# Mutating a minibinder against a TetR family regulator

The target was a TetR family transcriptional regulator from Lactobacillaceae. Its site was a helical surface where methionines lay among charged side chains.

Target sequence: MKRAEQLEKTRTSISNTARKLFLQNGYQGTSTRDIAKQIGITQPALYHHFSDKEVIFLEVISQVGGEVRSGINKVLRKDDLDPIDRLTQITQVLTHLHPNNIFTLIHGSFKDLKPGSQRKLGMIFRMDYLAPIAEYFKLPEVQLRPEILPDEAAEFFISSLSPIFTNFHRIGGDSLTDEEQTKLLLRLILFGIAKENK

Starting minibinder, 75 residues: SDPLAEELLRNDPDLPDYTRELLRRAVNGDEDALYAFPTSYHDYLEGSDFTEEEIDAAMRLMFRLFYRLYNKIRQ

Here is the predicted structure of the unmutated complex.
């Protein structure tokens, strides 16, 4: 195996393992020792590829953010979805790629990052999460309330998703499936910020 | 040309050729370049003698440009 191929294989293995650990355990709950141990390399070998945990984290979030943007854009291009079903599918892109609360991951890491890394995290969030979600709220069939900008609606939507990641909200009680509870939450979010049906 | 792109270039005469080329491509509708430009520009700012406040101000202009170009692609 060529040296360049081995280095790329190791870098990819670090990135893939780090992605799993960060998304499951958060930024503070993941160490470079944990990552190195799981793939069977030393910490010095890991640091050869990535200078510190912040660099690994930003690369992982950049990769996941690109997948979020791609998945949301695919949902936006589908024909003949009503607004709730389309928003449900956008939500499913987010929950598939972020098995735990996105808000907790991004905001929980923020204060522990250097200012430059904070800016990079903010760039990823704005470009890969907020911008494509704002496109949903620009769709004529959504009928966004005229006093609310699409970018504001996108921020409100993401901020309002916390209940999906926890079970302490029992909207509709025990009679609703997880999907039915998600749709009920999305109806509350959407019809609070968009015009109701006639 | 784009008025915000021109303003950014006037503010940053020492912008590296690679970053300048990303901006040119983004202005012409290249979405890959549009998404690559903010990180390249931010790296330039951090490698310079700007204060954190100056970097924050420059990034605000950059995001106004990003959204302007992003919206043109989506027309």
């Amino acid at each position: 195996m060529k040296r360049a191929e081995q280095l790329e294989k190791t870098r990819t293995s670090i990135s893939n393992t780090a992605r799993k650990l960060f998304l499951q355990n958060g930024y503070q709950g993941t160490s470079t020792r944990d990552i190195a141990k799981q793939i069977g390399i030393t910490q010095p070998a890991l640091y050869h590829h990535f200078s510190d945990k912040e660099v690994i984290f930003l690369e992982v979030i950049s990769q996941v953010g690109g997948e979020v943007r791609s998945g949301i854009n695919k949902v936006l291009r589908k024909d003949d979805l009503d607004p709730i079903d389309r928003l449900t599918q956008i939500t499913q892109v987010l929950t598939h790629l972020h098995p735990n609360n996105i808000f907790t991951l991004i905001h929980g890491s923020f204060k522990d990052l250097k200012p430059g890394s904070q800016r990079k995290l903010g760039m990823i969030f704005r470009m890969d999460y907020l911008a494509p979600i704002a496109e949903y709220f620009k769709l004529p069939e959504v009928q966004l309330r005229p006093e609310i900008l699409p970018d504001e609606a996108a921020e409100f939507f993401i901020s309002s998703l916390s209940p999906i990641f926890t079970n302490f909200h029992r909207i509709g009680g025990d009679s609703l499936t997880d999907e039915e509870q998600t749709k009920l939450l999305l109806r509350l979010i959407l019809f609070g910020i968009a015009k109701e049906n006639k | 040309s784009d008025p915000l792109a021109e303003e950014l270039l006037r503010n940053d005469p020492d912008l590296p050729d690679y970053t300048r080329e990303l901006l040119r491509r983004a202005v012409n509708g290249d979405e890959d370049a549009l998404y690559a430009f903010p990180t390249s520009y931010h790296d330039y700012l951090e490698g310079s003698d700007f204060t954190e406040e100056e970097i924050d101000a420059a990034m605000r202009l950059m995001f106004r440009l990003f959204y302007r170009l992003y919206n043109k692609i989506r027309q």

The site included target residues R119, K120, M123, R126, M127, A131, E135 and K138, and the binder faced it with helices 3 and 4. All structures and rankings were computer predictions of binding, with nothing measured. Each candidate was compared with the parent sequence, the best design up to that point.

## Candidate 1: E52R

E52R ranked far lower than the starting sequence. The helix 4 glutamate had formed a salt bridge with target R119, and with arginine there the binder could not be placed reliably. Repulsion between the two positive charges was a likely cause.

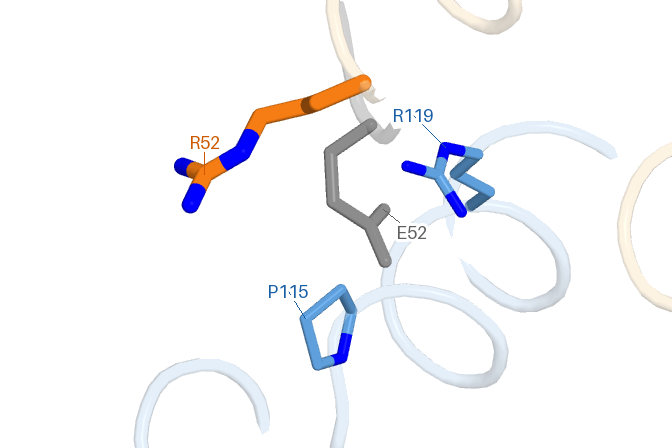
E52R overlaid on the parent's pose near target P115 and R119, with the old side chain gray, the new one orange and target residues blue. Here and below, any dashes link polar atoms that lie close in one sampled model; the text goes by what most predictions agree on, which may be fewer bonds.

## Candidate 2: D43Q+E52P

The pair D43Q+E52P also ranked far lower. On helix 3, Q43 made no lasting contact in place of the salt bridge to target K120, while P52 only grazed target R119. Losing both charges may have hurt, as may putting proline in a helix, but the mutations' effects could not be separated.

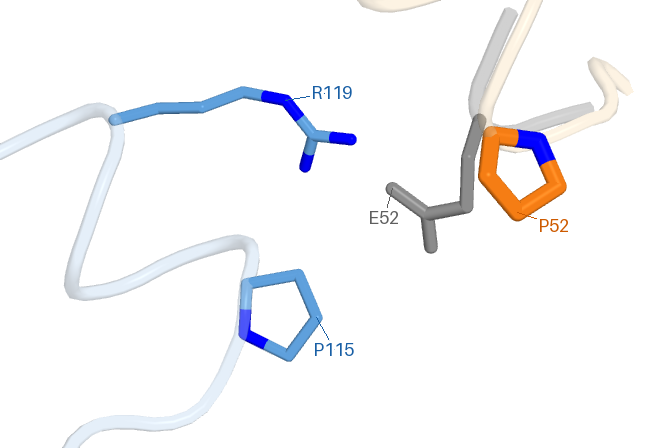
E52P beside target P115 and R119.

## Candidate 3: N71A

With N71A, the design ranked far lower. N71, late in helix 4, had hydrogen-bonded to target K138, and the mutant gave no dependable binding arrangement. An alanine side chain cannot form that bond, which may have anchored this end of the helix.

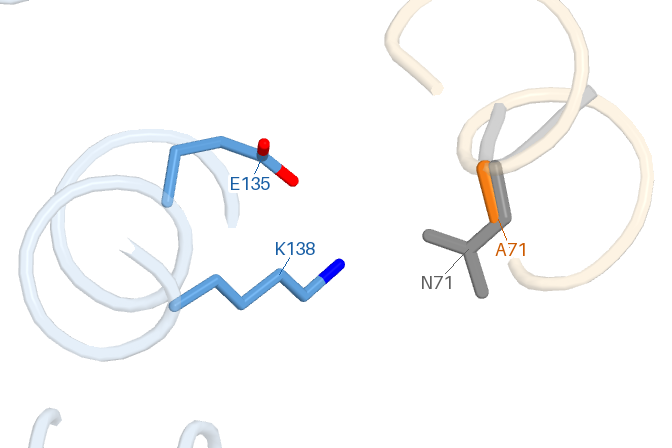
N71A overlaid on the parent's pose, with target E135 and K138.

## Candidate 4: F63M

F63M ranked higher and became the parent sequence. The phenylalanine on helix 4 had rested against target M123 and R126, whereas methionine only brushed those residues and M127. Lighter contact did not itself explain the gain, though a flexible side chain may have let the surfaces settle together more easily.

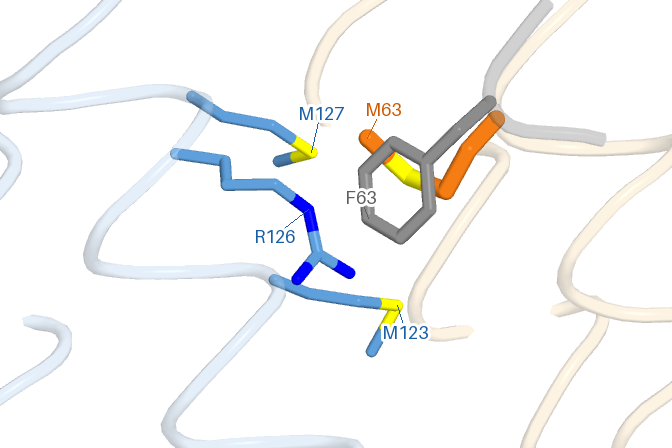
F63M among target M123, R126 and M127.

## Candidate 5: E52D

E52D left the ranking essentially unchanged and was not kept. Aspartate preserved the salt bridge with target R119, although binder Y70 lost a hydrogen bond to the backbone of target A131. The shorter acid apparently reached well enough.

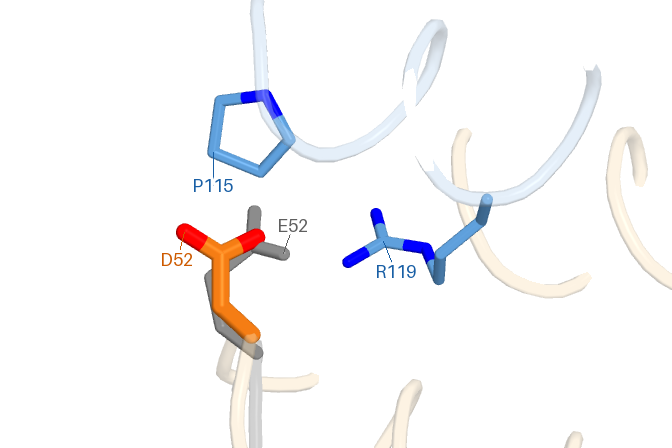
E52D near target P115 and R119.

## Candidate 6: H42F+F66W

Together, H42F+F66W ranked higher, and both were carried forward. On helix 3, H42 had touched target G116, R119, K120 and M123 and hydrogen-bonded to R119; phenylalanine retained only G116 and K120. On helix 4, the larger W66 kept the contact with target M127 and extended to A131.

Elsewhere, binder M59 met target R119, and binder M62 met target M123. Binder Y70 moved its hydrogen bond from the target's A131 backbone to E135. Binder Y35 lost its bond to the target's M127 backbone, and binder D43 its salt bridge with target K120. Added nonpolar contact plausibly outweighed these losses, but neither mutation could be credited alone.

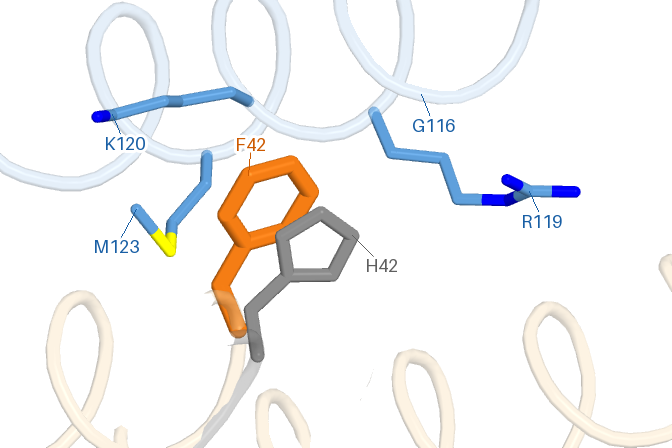
H42F with target G116, R119, K120 and M123.

## Candidate 7: E52S

E52S ranked about level with the parent sequence, which was retained. Serine replaced the salt bridge to target R119 with a hydrogen bond. Binder F42 gained contact with that arginine, while binder M62 parted from target M123. A small polar group thus seemed able to stand in for the charge at position 52.

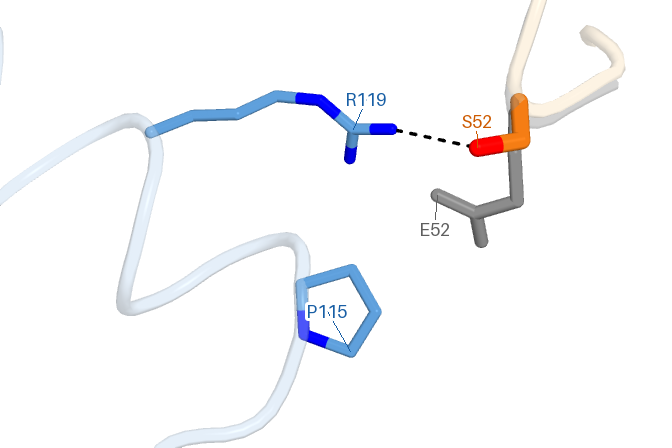
E52S next to target P115 and R119.

## Candidate 8: E46K

The charge reversal E46K ranked far lower. E46 on helix 3 had only skimmed target G116 and R119, and lysine found no stable partner. Such light contact hardly accounted for the drop, which suggested a longer-range electrostatic penalty near the positive target R119 and K120.

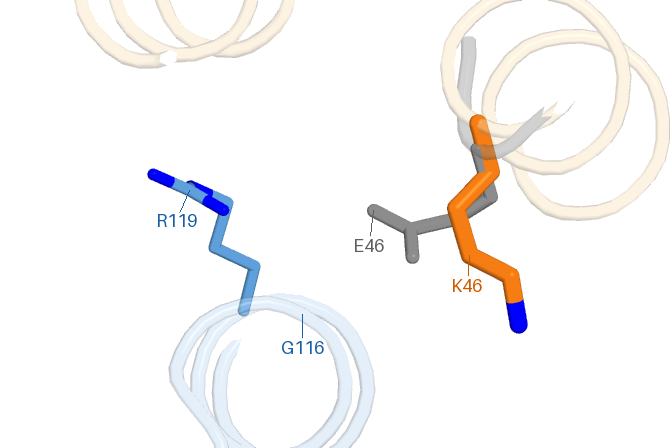
E46K with target G116 and R119.

## Candidate 9: E52Q+Y70M

Combining E52Q+Y70M gave a design that ranked far lower. Q52 held target R119 by a hydrogen bond instead of a salt bridge. On helix 4, Y70 had lain against target A131 and E135 and hydrogen-bonded to the latter, but methionine sustained none of this. Binder F42 gained contact with target R119, while binder M59 and M62 lost theirs with target R119 and M123, respectively. Since serine had been tolerated at 52, the missing tyrosine was a reasonable suspect, though it was never tested alone.

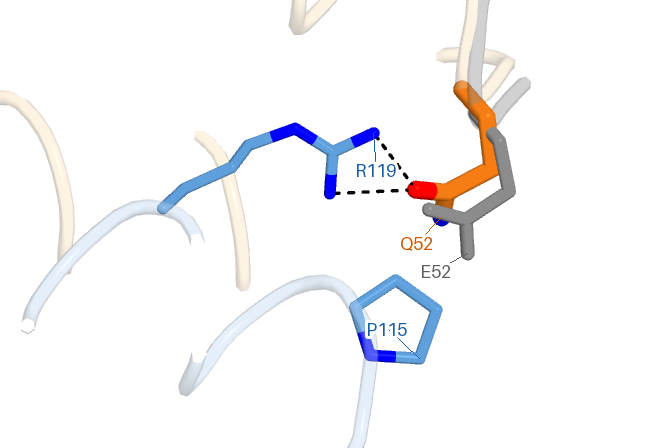
E52Q beside target P115 and R119.

## Candidate 10: E46Y

E46Y ranked lower. Tyrosine settled against target G116, where glutamate had made only glancing contact with G116 and R119. The added packing apparently did not make up for the lost negative charge.

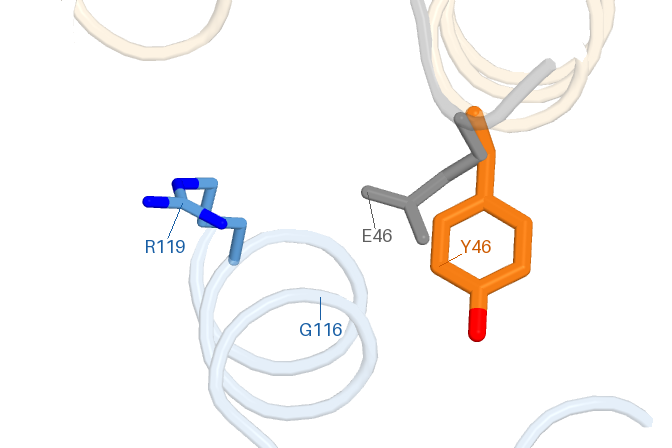
E46Y near target G116 and R119.

## Candidate 11: Y35V

The Y35V mutant ranked lower than the parent sequence. The helix 3 tyrosine had spanned target R69 and M127, but valine reached only R69. Binder Y70 also lost its hydrogen bond to target E135. Valine was probably too short to help cover the target methionine.

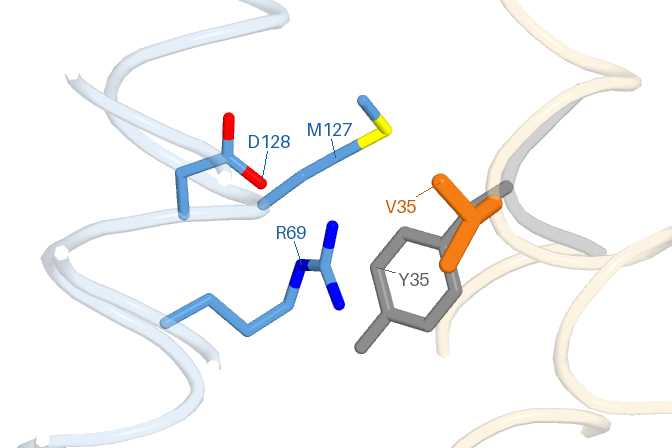
Y35V with target R69, M127 and D128.

## Candidate 12: E46P

E46P ranked lower as well. The faint contacts with target G116 and R119 gave way to nothing persistent. As with lysine and tyrosine, removal of the acid was a plausible cause, and proline may also have strained helix 3.

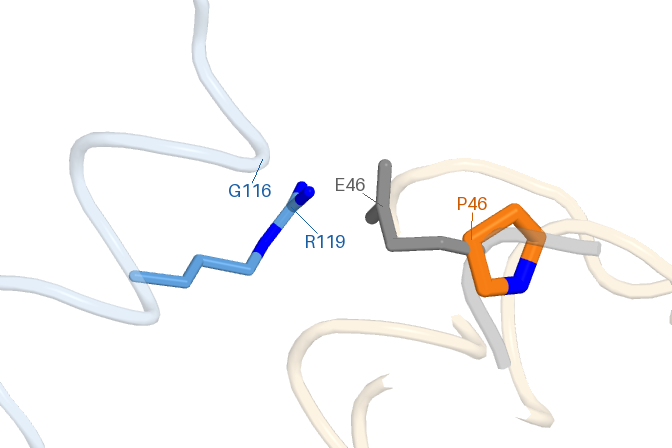
E46P alongside target G116 and R119.

## Candidate 13: D56I

After D56I, the design ranked far lower. D56 on helix 4 had been another salt-bridge partner of target R119, and the mutant's placement on the target was uncertain. Nonpolar isoleucine presumably left that arginine's charge less well balanced.

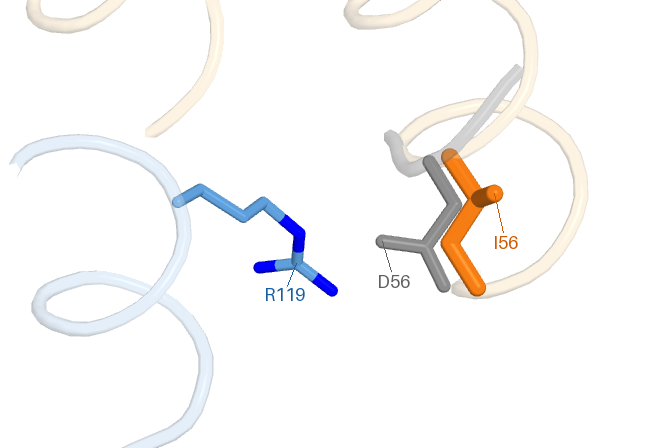
D56I overlaid on the parent's pose beside target R119.

## Candidate 14: E52M

E52M ranked far lower, and no trustworthy complex emerged. Methionine could offer target R119 neither the salt bridge of the acids nor a good hydrogen bond like serine's. This suggested that position 52 needed a polar partner for the arginine.

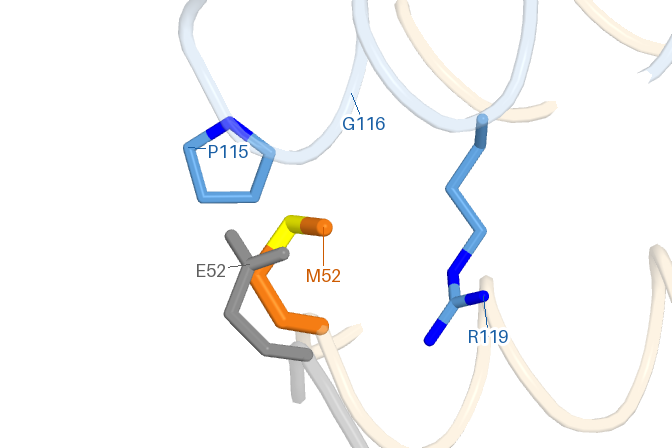
E52M with target P115, G116 and R119.

## Candidate 15: E52R

Tried on the current parent sequence, E52R again ranked far lower. With the salt bridge to target R119 removed, the binder once more had no reliable placement. The mutations adopted since the start evidently did not offset the presumed repulsion.

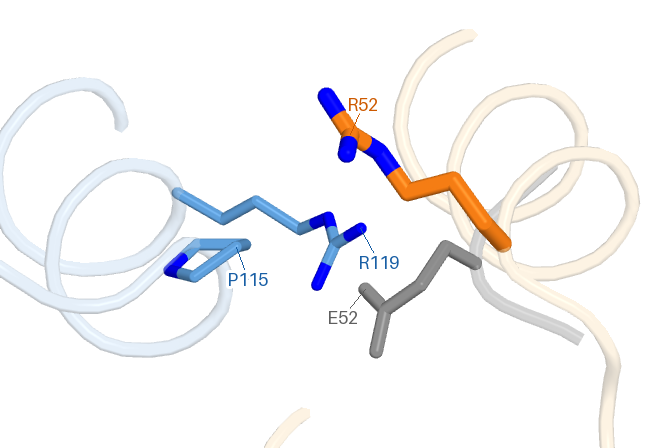
E52R overlaid on the parent's pose, with target P115 and R119.

## Candidate 16: P38A

P38A ranked higher and joined the parent sequence. Proline on helix 3 had contacted target M123 and M127, and alanine kept only M127. However, binder Y35 regained its hydrogen bond to the target's M127 backbone, and binder F42 gained target R119 and M123. On helix 4, M59 and M62 lost contact with target R119 and M123, respectively, and Y70 lost its hydrogen bond to target E135. Alanine suits helices better than proline, so it may have let helix 3 seat its other side chains more closely.

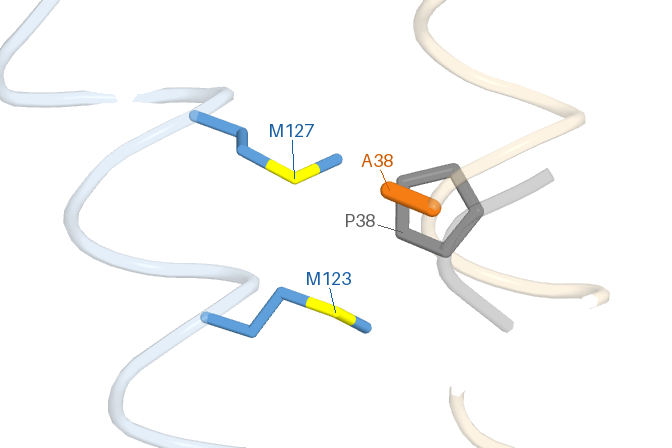
P38A beside target M123 and M127.

## Candidate 17: F42H+W66F

The double reversion F42H+W66F ranked lower and was discarded. H42 kept target K120 and M123 but lost R119, while F66 kept target M127 but lost A131. Binder M62 regained target M123. The result supported the F42 and W66 pair in the presence of A38 too, without showing which mattered more.

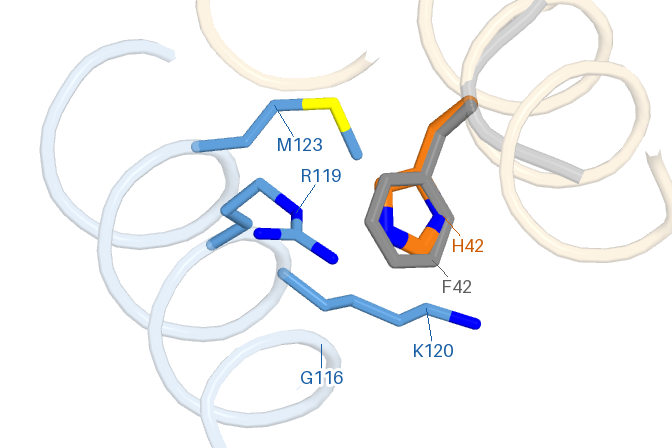
F42H among target G116, R119, K120 and M123.

## Final design: P38A+H42F+F63M+F66W

Candidate 16 was the best overall. It ranked far higher than the starting sequence, and its interface was predicted with confidence.

Final sequence: SDPLAEELLRNDPDLPDYTRELLRRAVNGDEDALYAFATSYFDYLEGSDFTEEEIDAAMRLMMRLWYRLYNKIRQ

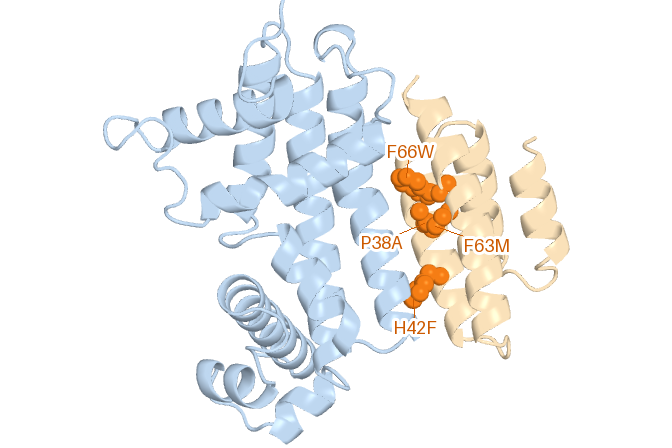
The final complex, with the target pale blue, the binder pale orange and the side chains that differ from the start as orange spheres.

## What the predictions favored

Around target R119, the predictions favored acidic binder residues: E46, E52 and D56 all formed salt bridges with it in the final model. Position 52 also accepted aspartate or serine, whereas every replacement tried at 46 and 56 ranked lower.

Across target M123, M127 and A131, they favored aromatic coverage from binder Y35 and the F42 and W66 pair, with helix-friendly alanine at 38 and flexible methionine at 63. At the far end, they favored a hydrogen-bonding N71 facing target K138 and, less certainly, an aromatic Y70 against target A131 and E135.

The binder changes to avoid were positive charges at 46 or 52, hydrophobic replacements for the acids facing target R119, proline at 38 or 46, and trimming Y35 or N71 to small nonpolar side chains.